# Minibinder design against a Mov34/MPN/PAD-1 family protein

The target is a Mov34/MPN/PAD-1 family protein from Pseudomonadota.

Target sequence: MPEQGFRFRIPGAQWQIEFCGESLRALGQHVQHGFNTVEVAGQLFTRDINGPVVRVDKVTNPVSRWARYAGVRLDLKVIQKERDRLFREGLHCLGFWHSHPEACPSPSHADLALAAEQAVASGDDFTGLIFVIIGYSPFPKGLGVWVHDGTQLWRAEHIEKQG

Starting binder sequence: MTNRELIDLIVASEPEVFEGISEEYLDAAAEQLLKYEERGDEASVRKAFLFMLKNFLPDVGRKTLLRVLDKFEEKRREAEQ

A model of the two together, with the target as the first chain:
Amino acid sequence: MPEQGFRFRIPGAQWQIEFCGESLRALGQHVQHGFNTVEVAGQLFTRDINGPVVRVDKVTNPVSRWARYAGVRLDLKVIQKERDRLFREGLHCLGFWHSHPEACPSPSHADLALAAEQAVASGDDFTGLIFVIIGYSPFPKGLGVWVHDGTQLWRAEHIEKQG
Amino acid sequence: MTNRELIDLIVASEPEVFEGISEEYLDAAAEQLLKYEERGDEASVRKAFLFMLKNFLPDVGRKTLLRVLDKFEEKRREAEQ
Repeated sequence: MPEQGFRFRIPGAQWQIEFCGESLRALGQHVQHGFNTVEVAGQLFTRDINGPVVRVDKVTNPVSRWARYAGVRLDLKVIQKERDRLFREGLHCLGFWHSHPEACPSPSHADLALAAEQAVASGDDFTGLIFVIIGYSPFPKGLGVWVHDGTQLWRAEHIEKQG
Repeated sequence: MTNRELIDLIVASEPEVFEGISEEYLDAAAEQLLKYEERGDEASVRKAFLFMLKNFLPDVGRKTLLRVLDKFEEKRREAEQ
């Protein structure tokens, strides 16, 4: 089995996003399998912001304020505390994830607004925000990946493993 | 000039933006910048500073973040002369 997990890329970009086994398992634990489940959310982190491949090394689920997240906004105090703690451990926040009760997710208007507020543009290199929505189809199909470059949101496509 | 001294100059030039930032966070930021600087990649140092800003300033607007990033790059170039 490949250790790389799943890779995603915006068409035409020279860099890729990788979700490895541990991050995929963490996301999978939060998949909404029924109507009585609550939408959950968290942040994505990496130990190295460089290279042609940006790895999602840690996925978090800050447990407070889930009802508020179901709208547009995360609790900024919770987000900041988590980022401060993990930054001291050498982890950099890449963006956000949350769950949808649908098989193959797409972003809502509220999701688009959140992504736009958090993104910072820097040309063709990754300097924006990775935005993940997980649905209940098996990964990678249920793993929706977008990147906001500070101007618009781009859908990243799963890359078949050919080498 | 050390990375911490450089960060201090930027913070001093934007006191409202950096209101409430802790000394411990600034030290951690300097360590992260040094990590990428040792790899010899200027683009990586620029990215690391941007990620430090985003980690601290989750509610600050995009134009402000880019302005502060530009100051960082300018002061860094001046310090290397």

All structures here are computed models, so every effect on binding is a prediction rather than a measurement.

## Trial 1: Lys47→Leu + Arg62→Thr

The binder replacements Lys47→Leu in helix 3 and Arg62→Thr in helix 4 together score below the starting design, which remains the reference. Both remove a positive charge, but neither design settles reliably on the target, so contacts cannot explain the drop.

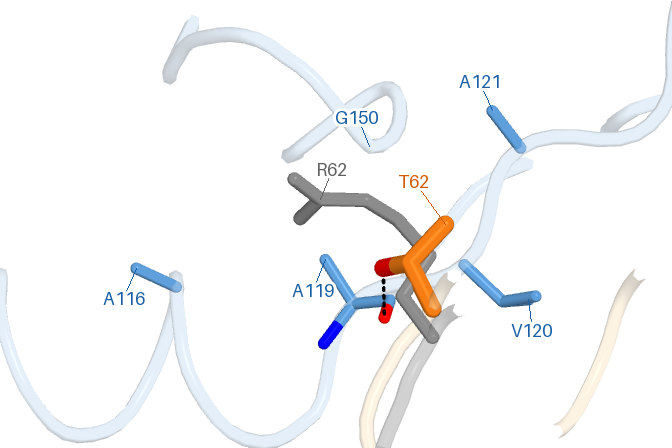
Arg62→Thr near target Ala119, Val120 and Gly150, with the old side chain gray, the new one orange and target residues blue. Throughout, dashed lines are the polar contacts of just the one model drawn; the discussion ignores those that don't recur across predictions.

## Trial 2: Ser44→Pro + Asn55→Asp

Ser44→Pro + Asn55→Asp, both in binder helix 3, score about level with the reference and are not kept. Proline restricts the backbone and aspartate adds a negative charge, but the binder's placement stays uncertain.

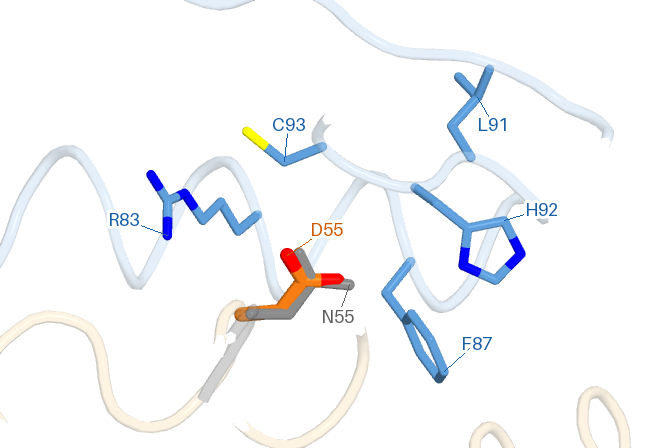
Asn55→Asp near target Arg83, His92 and Cys93.

## Trial 3: Lys35→Met

Lys35→Met, in binder helix 2, is predicted to impair binding and is dropped. A charged side chain becomes a nonpolar one of similar length. With no dependable model of the complex, the cause is unclear.

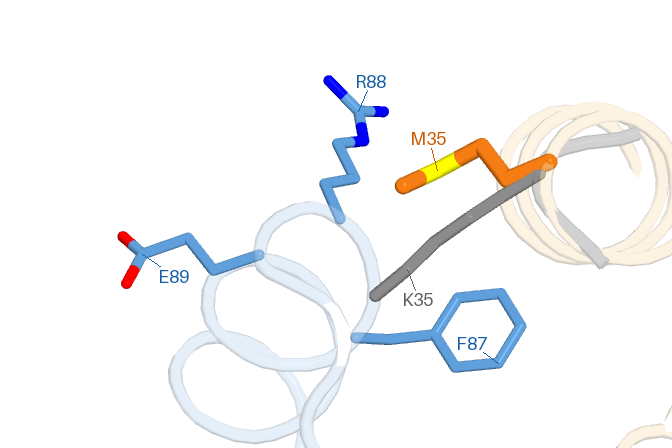
Lys35→Met near target Phe87, Arg88 and Glu89, with the old binder laid onto the new pose.

## Trial 4: Asn55→Ser + Leu65→Ala

Shortening two binder side chains with Asn55→Ser + Leu65→Ala leaves predicted binding essentially unchanged. Ser55 now lies against target Phe87, while Ala65 in helix 4 makes no consistent contact. The starting design remains the reference.

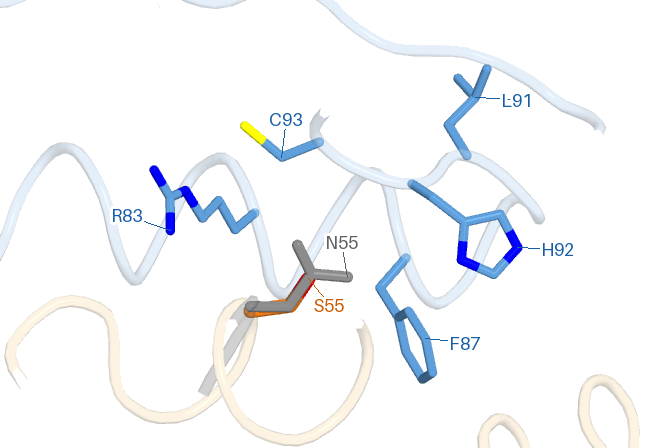
Asn55→Ser near target Phe87, His92 and Cys93.

## Trial 5: Ala48→Asp

With Ala48→Asp in helix 3, the binder scores below the reference, and the replacement is discarded. Aspartate favors a helix less than alanine and is costly to bury, but the binding arrangement is too uncertain to tell whether either matters.

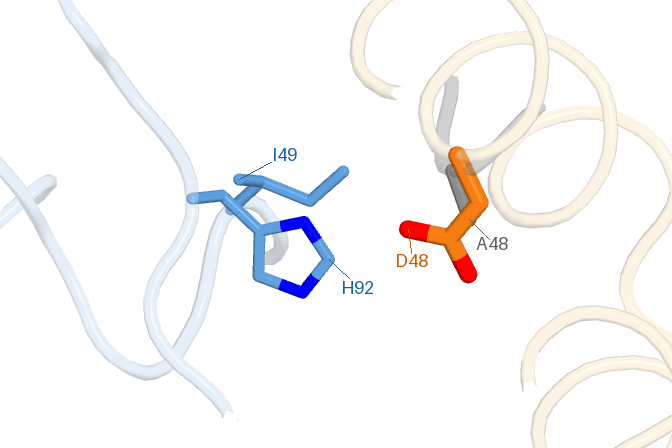
Ala48→Asp near target Ile49 and His92.

## Trial 6: Tyr25→Leu

Tyr25→Leu, in binder helix 2, is predicted to improve binding and gives a new reference. Where the tyrosine had no reliable placement, Leu25 rests against Asp84 on a target helix. The smaller, helix-friendly side chain may let the two helices fit together more readily.

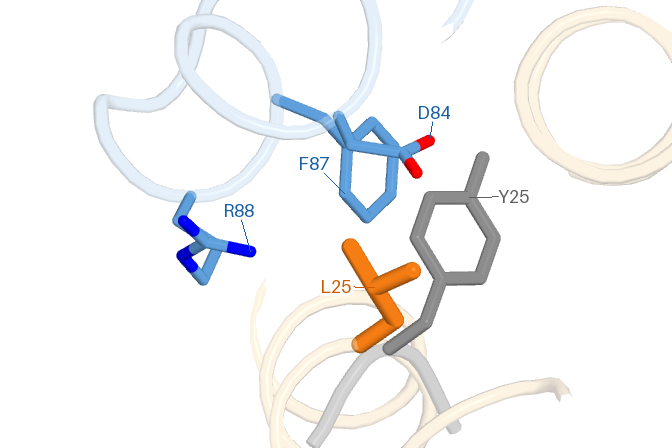
Leu25 replacing tyrosine near target Asp84, Phe87 and Arg88.

## Trial 7: Arg62→Glu

Reversing a charge in binder helix 4 with Arg62→Glu makes no appreciable difference to the prediction and is not kept. Arg62 only grazes target Ala119, Val120 and Ala121, and glutamate likewise brushes the last two. Binder Ser44 loses a backbone hydrogen bond to target Asn50. Such marginal contact at position 62 may explain the tolerance.

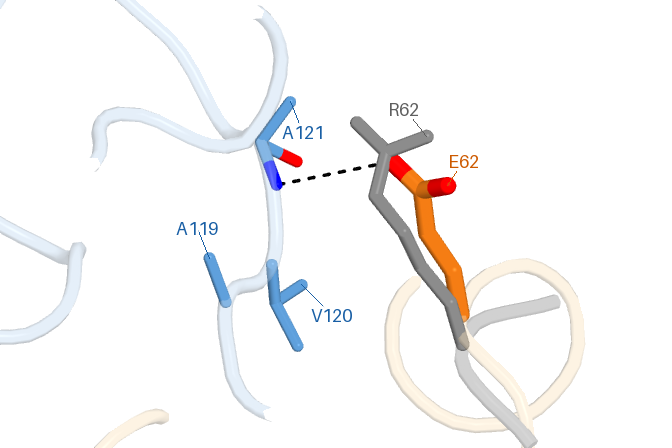
Arg62→Glu near target Ala119, Val120 and Ala121.

## Trial 8: Met52→Phe

Met52→Phe, in binder helix 3, scores above the reference and is carried forward. Both side chains meet target Phe87, but a rigid aromatic ring plausibly covers it better than flexible methionine.

Nearby contacts also shift. Binder Ser22 and the Asn55 backbone gain hydrogen bonds to target Arg88 and Arg83, respectively, and binder Gln32 trades its bond to the target Phe87 backbone for contact with His92. Binder Leu25 and Tyr36 lose their packing against target Asp84 and Asn50.

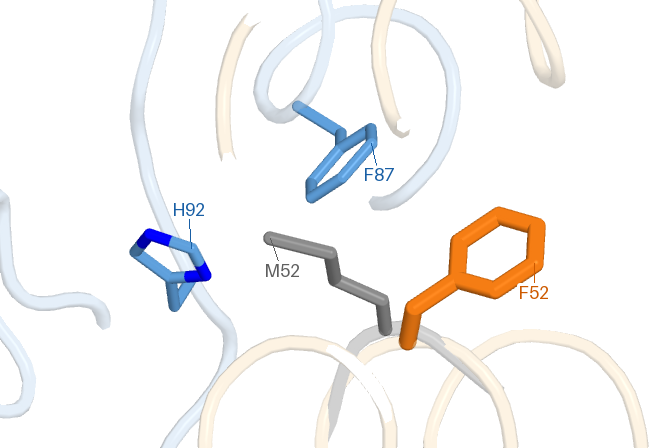
Met52→Phe near target Phe87 and His92.

## Trial 9: Arg62→Met

Arg62→Met is predicted to impair binding and is set aside. In the current reference, binder Arg62 touches target Gly150 and hydrogen-bonds to its backbone. Methionine cannot donate that bond and makes no lasting contact. The lost bond may matter, although the earlier tolerance of glutamate suggests arginine is not always needed here.

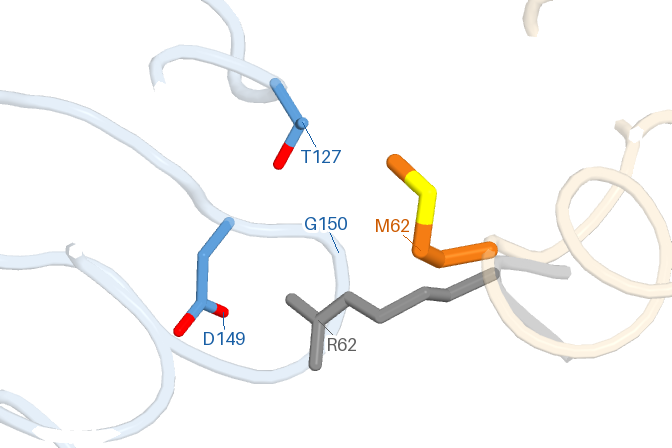
Arg62→Met near target Thr127, Asp149 and Gly150, with the old binder laid onto the new pose.

## Trial 10: Pro15→Ala + Phe56→His

Pro15→Ala + Phe56→His score far above the reference, and both are adopted. Binder position 15 lies in a loop and has no steady contact with the target before or after. In helix 3, Phe56 lay against target Arg83, Asp84 and Phe87. His56 keeps the packing with Arg83 and Phe87 and hydrogen-bonds to Asp84.

Binder Leu25 regains target Asp84, the Asn55 backbone switches its bond from target Arg83 to Gln80, and Ser22 loses its bond to target Arg88. A polar ring seems well suited to a patch that mixes aromatic and charged groups, but Ala15 could contribute through the binder's fold, and the two effects are not separated.

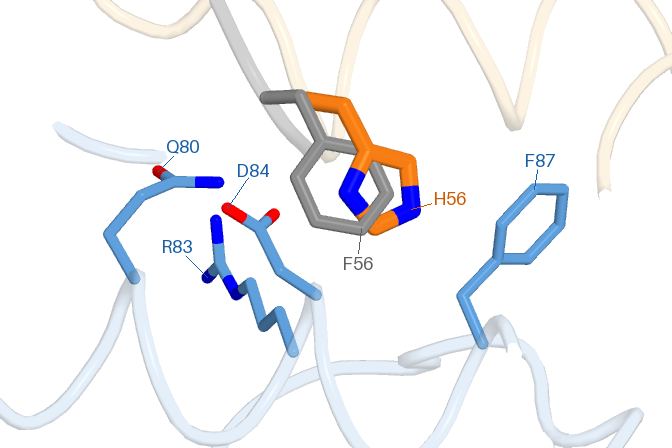
Phe56→His near target Gln80, Arg83, Asp84 and Phe87.

## Trial 11: Phe51→Ser + Asn55→Ser

Phe51→Ser + Asn55→Ser, both in binder helix 3, score far below the reference and are not retained. Position 51 exchanges packing against target Ile49 for a hydrogen bond to His92. Ser55 keeps the backbone bond to target Gln80 but loses asparagine's packing and hydrogen bond with Cys93, on a target strand.

Binder Lys54 also loses its bond to the target Gly128 backbone, while Ser44 and Lys47 gain contact with target Asn50 and Phe126. Shrinking residues on neighboring helical turns may leave this face poorly filled, though neither replacement can be blamed alone.

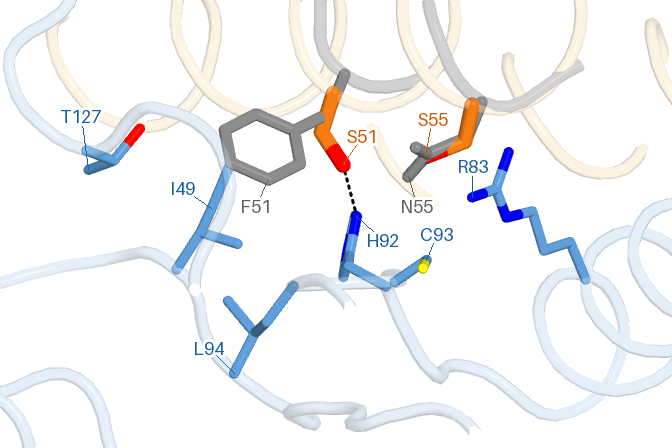
Phe51→Ser + Asn55→Ser near target Ile49, His92 and Cys93.

## Trial 12: Ala28→Leu + Phe51→Tyr

Enlarging two binder residues with Ala28→Leu + Phe51→Tyr gives about the same predicted binding, so the reference stands. Leu28 in helix 2 meets target Phe87 and Arg88 as alanine did, and Tyr51 retains the contact with target Ile49.

Binder Tyr36 moves its hydrogen bond from target His92 to Asp48, and Ser44 gains packing with target Asn50. Binder Ala29 loses target Phe87, and Lys54 loses its bond to target Gly128. The extra bulk appears to rearrange contacts without a net benefit.

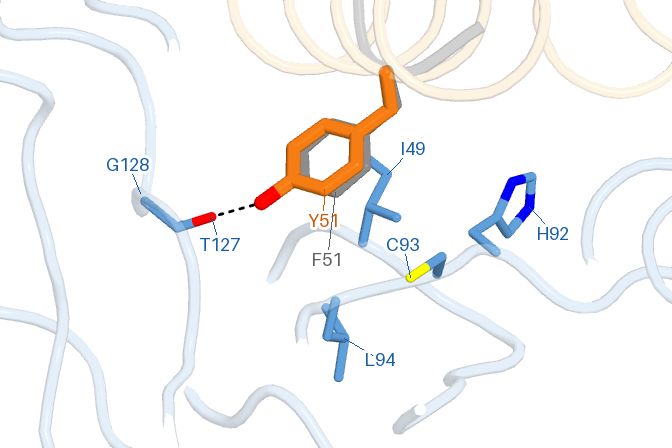
Phe51→Tyr near target Ile49, His92 and Cys93.

## Trial 13: Ser44→Gly + Phe51→Ser

Predicted binding improves with Ser44→Gly + Phe51→Ser, and this design becomes the reference. Binder position 44 gives up its hydrogen bond to target Asn50 and only skims that loop. Ser51 leaves target Ile49 to nestle against His92 and hydrogen-bond to it. Binder Lys47 shifts from target Ile49 to Asn50, forming a hydrogen bond there, and Tyr36 switches its bond from target His92 to Asp48.

Ser51 also appeared in the much lower-scoring design of trial 11, so its value seems to depend on context. Keeping Asn55, introducing Gly44, or both may account for the difference.

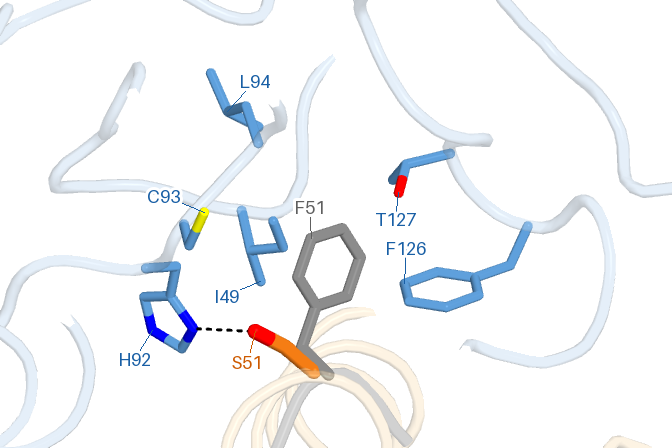
Phe51→Ser near target Ile49, His92 and Phe126.

## Trial 14: Lys47→Leu + Arg62→Lys

Lys47→Leu + Arg62→Lys score on a par with the reference and are not kept. Binder Lys47 hydrogen-bonded to target Asn50 and touched Phe126. Leucine loses both interactions but lies against target Ile49, Asn50 and Asp125. Binder Leu50 also loses target Phe126.

Where Arg62 had only glancing contacts, Lys62 rests against target Ala119 and Val120 and bonds to the Ala119 backbone. Gains and losses may cancel.

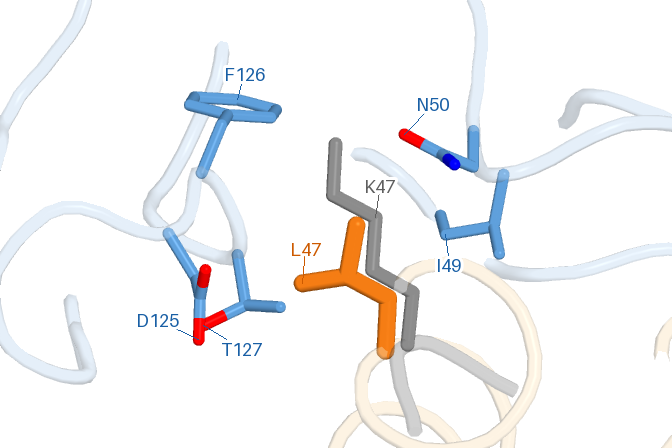
Lys47→Leu near target Ile49, Asn50, Asp125 and Phe126.

## Trial 15: Gly44→Gln + Lys47→Leu

Gly44→Gln + Lys47→Leu are predicted to impair binding sharply, and the reference is retained. Binder Gln44 presses against target Asn50 and forms a backbone hydrogen bond to it. Leu47 loses Asn50 and sits against target Asp125 and Phe126. Binder Asp41 also loses its bond to target Asn50, and Ser51 loses its bond and packing with target His92.

Since Leu47 was tolerated alongside Lys62, the larger residue at 44 may be displacing this end of helix 3, although that replacement is not tested alone.

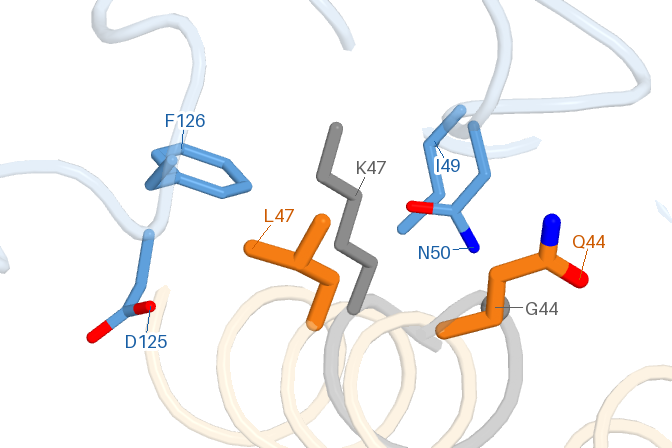
Gly44→Gln + Lys47→Leu near target Ile49, Asn50, Asp125 and Phe126.

## Trial 16: Lys47→Arg

Lys47→Arg leaves predicted binding about where it was and is not adopted. Binder Arg47 keeps the hydrogen bond and packing with target Asn50 but no longer touches Phe126. Either long, basic side chain seems able to serve this loop.

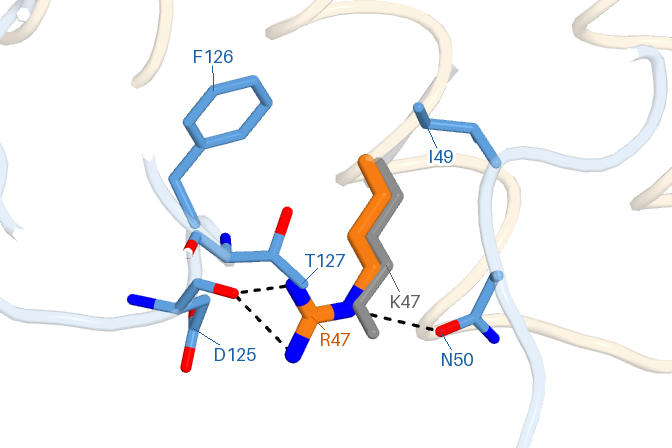
Lys47→Arg near target Asn50, Asp125 and Phe126.

## Final design

The best design is that of trial 13, carrying Pro15→Ala + Tyr25→Leu + Ser44→Gly + Phe51→Ser + Met52→Phe + Phe56→His. It scores far above the start, and its interface is modeled with confidence.

Final binder sequence: MTNRELIDLIVASEAEVFEGISEELLDAAAEQLLKYEERGDEAGVRKAFLSFLKNHLPDVGRKTLLRVLDKFEEKRREAEQ

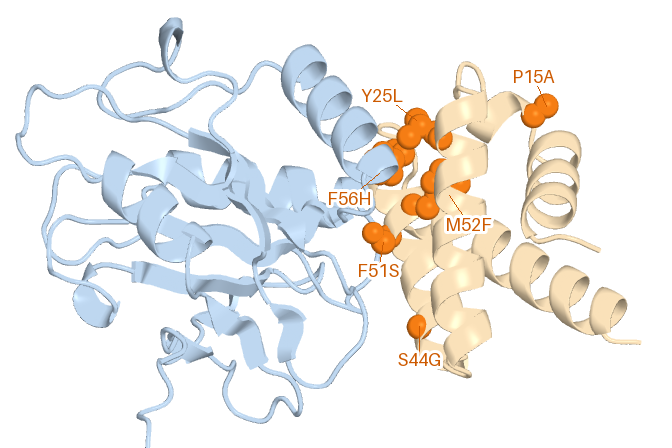
The final complex, with the target pale blue, the binder pale orange and side chains that differ from the start as orange spheres.

## What the target wants from a binder

The predictions favor binder helices 2 and 3 gathering around target Phe87, using Leu25, Ala28, Ala29, Gln32, Phe52 and His56. Leucine at 25 and phenylalanine at 52 each improve predicted binding as single replacements. At 56, the favored design has a polar ring that also hydrogen-bonds to target Asp84.

Along the target strand, the models favor hydrogen-bonding side chains: binder Gln32 and Ser51 for His92, and Asn55 for the Cys93 backbone. Binder Lys35, Tyr36, Arg39, Asp41 and Lys47 make polar contacts with the target loop from Arg47 to Asn50, including a salt bridge from binder Arg39 to target Asp48. Binder Lys47, Leu50 and Lys54 cover target Phe126, with Lys54 also bonding to the Gly128 backbone. Arginine does about as well as lysine at binder position 47, and glycine at 44 is favored in combination with Ser51.

The predictions argue against serine at both 51 and 55, glutamine at 44 together with leucine at 47, and methionine at 62. Methionine at 35 and aspartate at 48 also score lower, though only in the poorly placed starting binder.